Reading an antibody interface with an HNH nuclease domain

The starting design is an antibody Fv modelled against an HNH nuclease domain-containing protein from Undibacterium. Structures and binding outcomes alike are computed from models, not measured.

Target: MSGNDPDVCRKDQCGAWICRKYYGNRESQYGWEIDHIKPESEEGGDELSNLRPLQWENNARKQEGRLTCPVTASGKNNISSN

Starting design: VH: EVQLVESGGGLIQPGGSLRLSCAASGLKVRKYLMSWVRQAPGKGLEWVSVIVTEELIYYADSVKGRFTISRDNSKNTLYLQMNSLRAEDTAVYYCARGLFRPGSWGQGTLVTVSS VL: DIQMTQSPSSLSASVGDRVTITCQASQDIGNRLNWYQQKPGKAPKLLIYDASKLRTGVPSRFSGSGSGTDFTFTISSLQPEDIATYYCQQRLNFRVTFGQGTRLEIK

A model of the two together, with the target as the first chain:
Amino acid sequence: MSGNDPDVCRKDQCGAWICRKYYGNRESQYGWEIDHIKPESEEGGDELSNLRPLQWENNARKQEGRLTCPVTASGKNNISSN
Amino acid sequence: EVQLVESGGGLIQPGGSLRLSCAASGLKVRKYLMSWVRQAPGKGLEWVSVIVTEELIYYADSVKGRFTISRDNSKNTLYLQMNSLRAEDTAVYYCARGLFRPGSWGQGTLVTVSS
Amino acid sequence: DIQMTQSPSSLSASVGDRVTITCQASQDIGNRLNWYQQKPGKAPKLLIYDASKLRTGVPSRFSGSGSGTDFTFTISSLQPEDIATYYCQQRLNFRVTFGQGTRLEIK
């Protein structure tokens, strides 16, 4: 078995595992948050098309809104790249 | 210009029901997270509910099972059905466009639950 | 749910003073923290989002800082129109929660 149960976990835009029950939990490797794609200064708001789920470290380590994707899946776990 | 106008508040006895409406203009309610936030007189803000999609809705624990958020996209209106009302539900109820970056708020509608 | 503890509950300051309000989250919320201003009888107004970013049109005397669990809101030079109650709010997840508020008065 190479991955997590797709009914409870999925991959974010960076390819990292996020699991439904760990929404908003920064203590889990599967924790995730909602990210705004466009910033408020570019008129980005809470429209559904402007929101994406991201693993919390991938969200925290964006550079000026740009994804750098330090966390990705490996088997059932996430791994961090330097 | 975005406007949100709440209505449906009033005085109700404990155990009663009210339906709040939030009529929107200048935006389509189906395209946004829409939320309700309340404030008891002289107290702080308390989030009540958010509708993300018709299949993804969240409630504060204090209202779960008693309140139902919904929207009618053809009328561009957000609703809050409040059942089994209690004295602690007494508050001004605001609707807001959004949750994480609320861009617009209504003026609020007062709900008073008293014998 | 994530609890937000705001300090102080109230404060009095003079026009021109630097005002500081703090907010502590019960868990790491990154920078997912908003600051609101609410004047009596009005809906809250978002001033600062993502801990430190000013909303368009908000005067530059308002600022925010912090990440993780400890956050600070500052008015660099208090003006008479800044009389209000100020709230922090975490928005890490859909179940957002507010601090209890800080009532600011001019003495």

Heavy and light chain residues carry the prefixes H: and L:, numbered sequentially along each chain, while target residues have no prefix. The heavy chain holds a target loop, with CDR-H1 and CDR-H3 hydrogen bonding to D46 through their backbones. CDR-L3 rests on Y23, G24, E33 and I34, and CDR-L2 reaches E40. Each candidate is compared with the reference, the best design so far.

What is the expected outcome of I to V at position L:29 and R to I at L:32?

Prediction: Probably diminished binding. In CDR-L1, L:I29 only grazes R26, but L:R32 forms a salt bridge with D35 and a hydrogen bond with N59. Isoleucine can make neither, which may matter, though the candidate has no reliable pose to inspect.

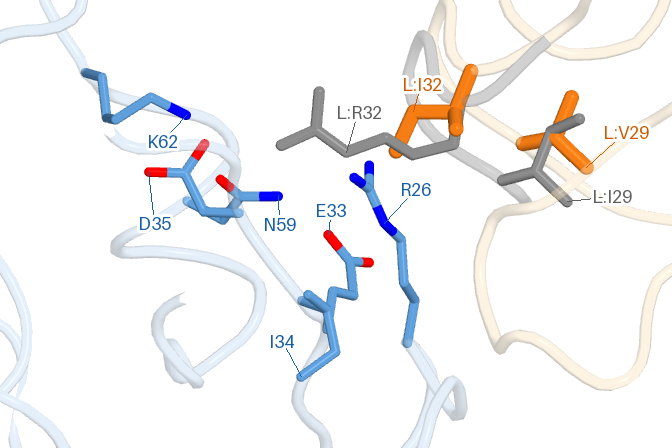
R to I at L:32 and I to V at L:29 near R26, D35 and N59, with old side chains gray, new ones orange and target residues blue. These views use one predicted model apiece and draw its polar contacts as dashes; the text counts only contacts that most of the models share.

Would R to H at position H:30 and F to L at L:94 mature affinity?

Prediction: No, affinity stays about flat. Either residue at H:30 just brushes L48. Leucine at L:94 keeps phenylalanine's packing on Y23 and I34 and its backbone hydrogen bond to Y23, so a ring seems dispensable here. The reference stands.

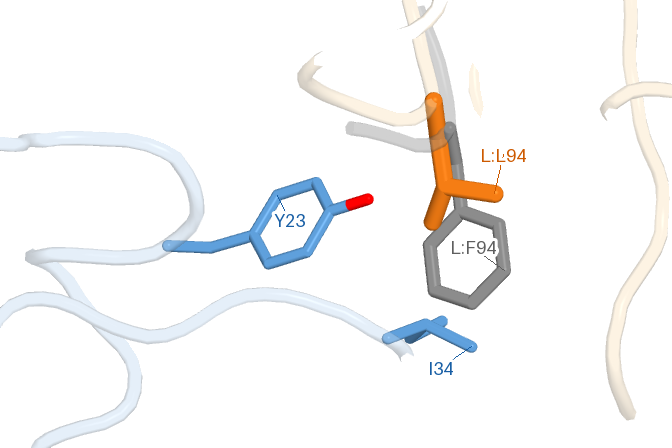
F to L at L:94 beside Y23 and I34.

Do Y to V at position H:32, R to L at L:32, L to K at L:54 and R to L at L:55 render the binder less effective?

Prediction: No, more effective, and this becomes the reference. H:V32 packs on D46 and E47 as tyrosine did, while the CDR-L2 positions, L:54 and L:55, give up only faint contact with E40. L:L32 trades arginine's polar bonds for packing on E33 and removes a positive charge near R26 and K62. Relieved repulsion is a plausible benefit, but no mutation is tested alone.

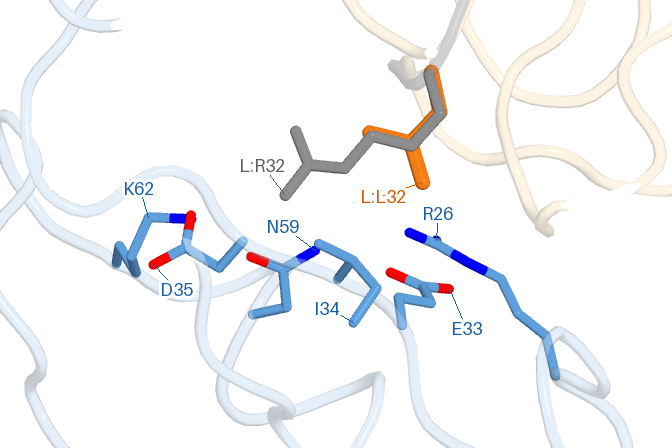
R to L at L:32 among R26, E33, D35, N59 and K62.

In what direction, if any, would R to Y at position H:101 and L to R at L:32 move binding?

Prediction: Downward. H:Y101 preserves the packing on H36 and the backbone bond to D46. L:R32, however, loses the E33 packing and returns its charge to the vicinity of R26 and K62 without regaining the D35 salt bridge, which may explain the decline.

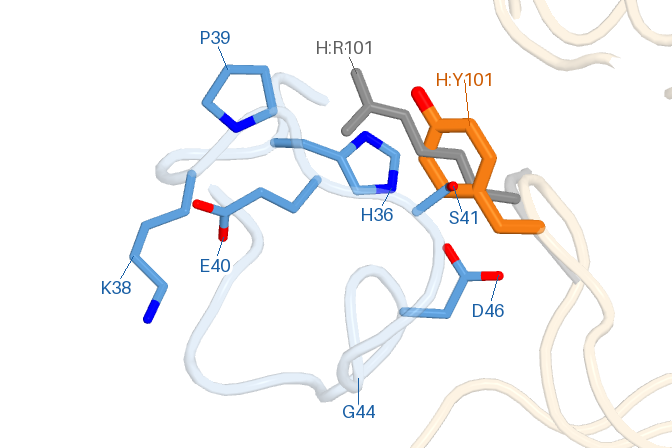
R to Y at H:101 near H36, E40 and D46.

What should we expect from G to D at position H:98, D to S at L:28, Y to L at L:49 and N to S at L:93?

Prediction: Probably greatly diminished binding, with no dependable pose. Of the original residues, only L:N93 packs firmly, on Y23. H:G98 lies near D46, where an added carboxylate could be repelled, but the cause remains unclear.

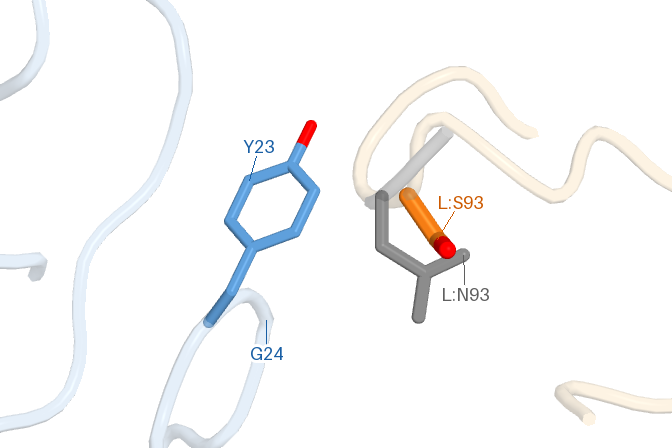
N to S at L:93 near Y23 and G24, overlaid on the reference pose.

Would R to Y at position L:91 and F to Y at L:94 count as affinity maturation?

Prediction: Yes, they mature affinity, and both are carried forward. L:91 exchanges a hydrogen bond to the I34 backbone for packing on H36. L:Y94 stays on Y23 but loses I34 and its backbone bond. Meanwhile H:F100 shifts from H36 to D46 and L51. Tyrosine's ring may suit the histidine, though the gain belongs to the pair.

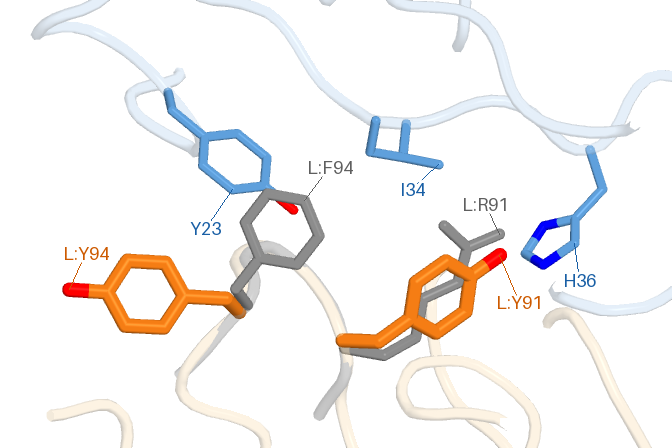
R to Y at L:91 and F to Y at L:94 with Y23, I34 and H36.

Is the binder less effective with R to P at position H:97, L to I at L:32, Y to N at L:91 and Y to S at L:94?

Prediction: Yes, far less effective. The model cannot place this candidate with confidence. Proline cannot reproduce the salt bridge from H:R97 to E47, and small polar residues replace the rings on H36 and Y23. Any of these could be costly.

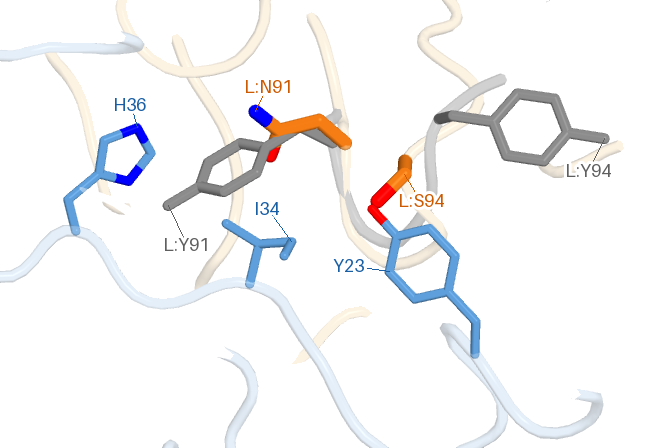
Y to N at L:91 and Y to S at L:94 near Y23, I34 and H36, overlaid on the reference pose.

Which way, if any, would R to I at position H:101 and N to G at L:93 move binding?

Prediction: Sharply downward, and no clear pose emerges. Isoleucine lacks the reach and charge of the arginine lying on H36, and glycine leaves no side chain to meet Y23. Both halves of the interface may suffer.

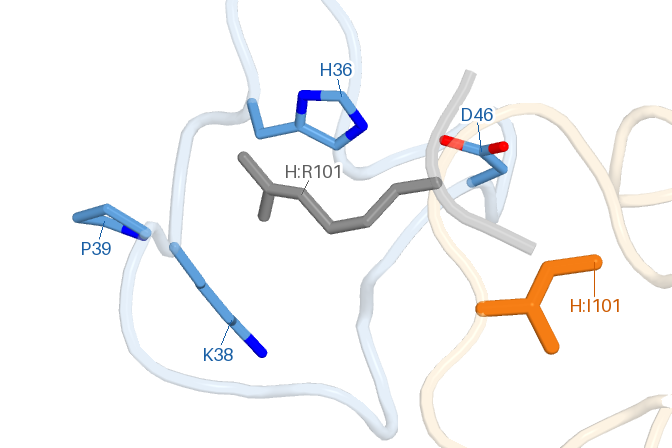
R to I at H:101 near H36 and D46, overlaid on the reference pose.

What is the likely outcome of Y to V at position L:49 and N to I at L:93?

Prediction: Probably much weaker binding. The framework residue L:Y49 hydrogen bonds to the backbone of P39 and E40, which valine's side chain cannot do. L:93 also loses the asparagine that sits on Y23. Without a trustworthy pose, the effects cannot be separated.

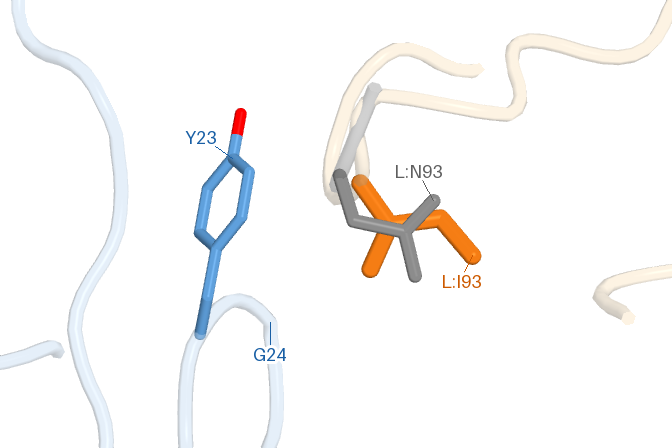
N to I at L:93 near Y23 and G24, overlaid on the reference pose.

Would L to I at position L:32 and L to V at L:92 mature affinity?

Prediction: No, they erode affinity severely, leaving the pose uncertain. Both leucines pack on E33, and L:L92 also covers G24. The replacements remain hydrophobic but branch closer to the backbone, so shape may matter as much as hydrophobicity.

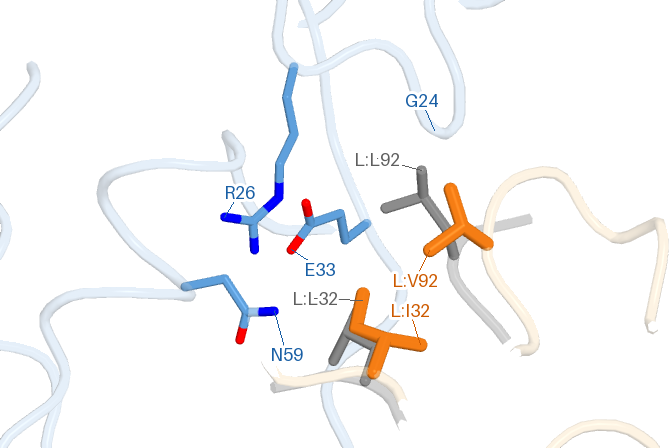
L to I at L:32 and L to V at L:92 near G24 and E33, overlaid on the reference pose.

Do L to N at position H:99 and L to R at L:55 make the binder less effective?

Prediction: No, more effective, giving a new reference. H:99 bonds to D46 through its backbone with either side chain. L:L55 hardly reaches E42, whereas the restored arginine packs on E40 and forms a salt bridge, which it lacked at the start. H:F100 also regains H36, and H:R101 the G44 backbone. Charge pairing plausibly helps, though H:N99 may contribute.

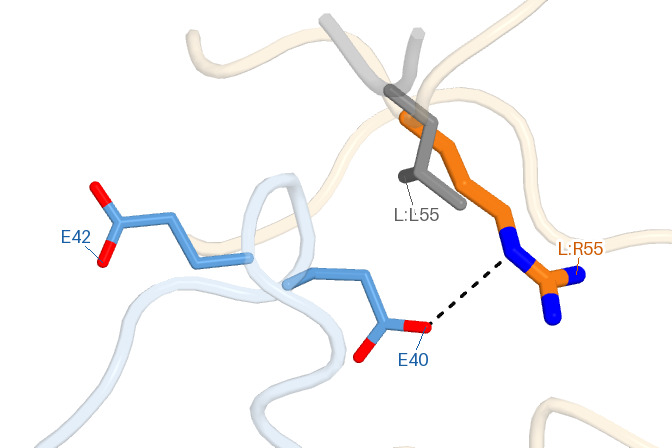
L to R at L:55 beside E40 and E42.

In what direction, if any, would G to N at position L:30 and N to L at L:93 shift binding?

Prediction: Steeply downward. L:N30 reaches A60, where glycine only skimmed R26, and L:L93 adds G24 to the Y23 contact. But L:D28 stops packing on R26, L:L32 leaves E33, and L:Y49 loses its bond to the E40 backbone. The new contacts apparently come at the cost of the wider light chain fit.

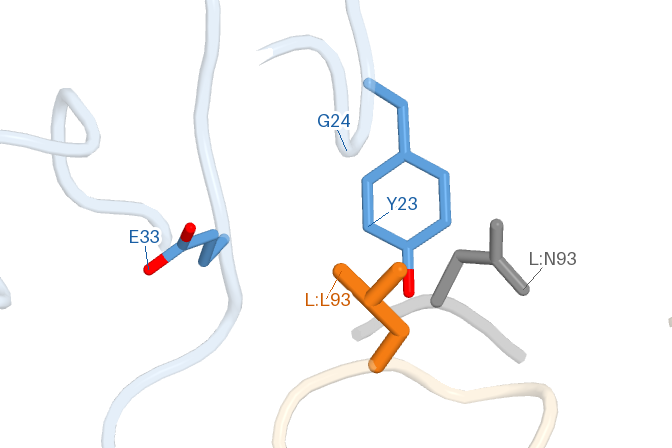
N to L at L:93 with Y23, G24 and E33.

What is expected of R to K at position H:101, G to S at L:30, T to A at L:56 and Y to Q at L:94?

Prediction: Probably greatly diminished binding, with no settled pose. H:R101 now hydrogen bonds to H36 and the G44 backbone and forms a salt bridge with E40. Lysine keeps the charge but may not sustain that network. L:94 also loses its ring on Y23, while the other two positions had little contact.

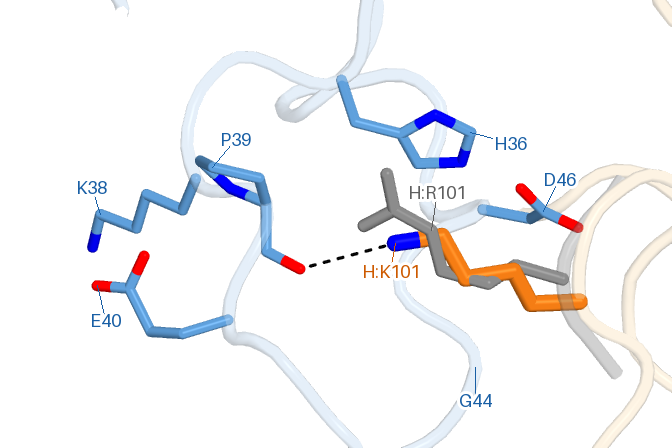
R to K at H:101 near H36, E40, G44 and D46.

Would V to L at position H:32, I to R at L:29, Y to E at L:91 and Y to G at L:94 be affinity-maturing?

Prediction: No, affinity falls steeply, and no convincing pose remains. The rings on H36 and Y23 disappear, and L:R29 may bring positive charge near R26. Size alone is an unlikely problem at H:32, where both tyrosine and valine pack on D46 and E47.

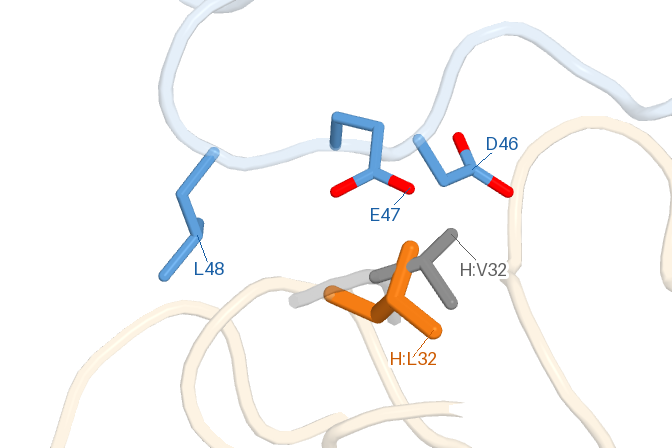
V to L at H:32 near D46, E47 and L48.

Do R to Y at position H:101 and Y to F at L:94 leave the binder less effective?

Prediction: Yes, far less effective. L:F94 keeps the Y23 contacts and adds I34. H:Y101 packs on H36 and E40 but loses the salt bridge and the hydrogen bonds to H36 and G44, making it the likelier cause. L:D28 also loses its salt bridge with R26.

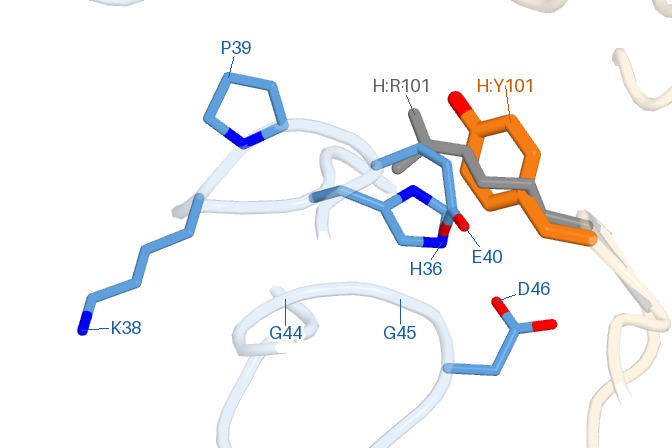
R to Y at H:101 with H36, E40, G44 and D46.

The best design is therefore the reference that gained H:N99 and L:R55. It also carries H:V32, L:L32, L:K54, L:Y91 and L:Y94. It is predicted to bind far better than the start, with moderate confidence in the modelled interface.

Final design: VH: EVQLVESGGGLIQPGGSLRLSCAASGLKVRKVLMSWVRQAPGKGLEWVSVIVTEELIYYADSVKGRFTISRDNSKNTLYLQMNSLRAEDTAVYYCARGNFRPGSWGQGTLVTVSS VL: DIQMTQSPSSLSASVGDRVTITCQASQDIGNLLNWYQQKPGKAPKLLIYDASKKRTGVPSRFSGSGSGTDFTFTISSLQPEDIATYYCQQYLNYRVTFGQGTRLEIK

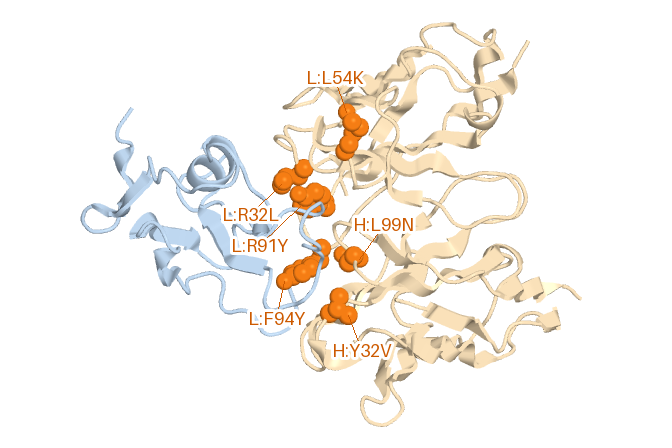
The final complex, with the target pale blue, the binder pale orange and side chains that differ from the start as orange spheres.

The predictions favor a binder that holds D46 through the backbones of H:33 and H:99 to H:101, with hydrophobic H:L33 and H:F100 packing around L48, L51 and I34. They favor arginines at H:97, H:101 and L:55 to meet acidic E47 and E40, supported by L:Y49, and aspartate at L:28 opposite R26. Elsewhere they favor leucines at L:32 and L:92 against E33, tyrosine at L:91 on H36, and asparagine at L:93 with a bulky residue at L:94 on Y23.

They disfavor positive charge near R26 and K62, isoleucine at L:32, small residues at L:94, and replacing H:R101 or L:N93. Because every mutation comes with others, these preferences remain inferences.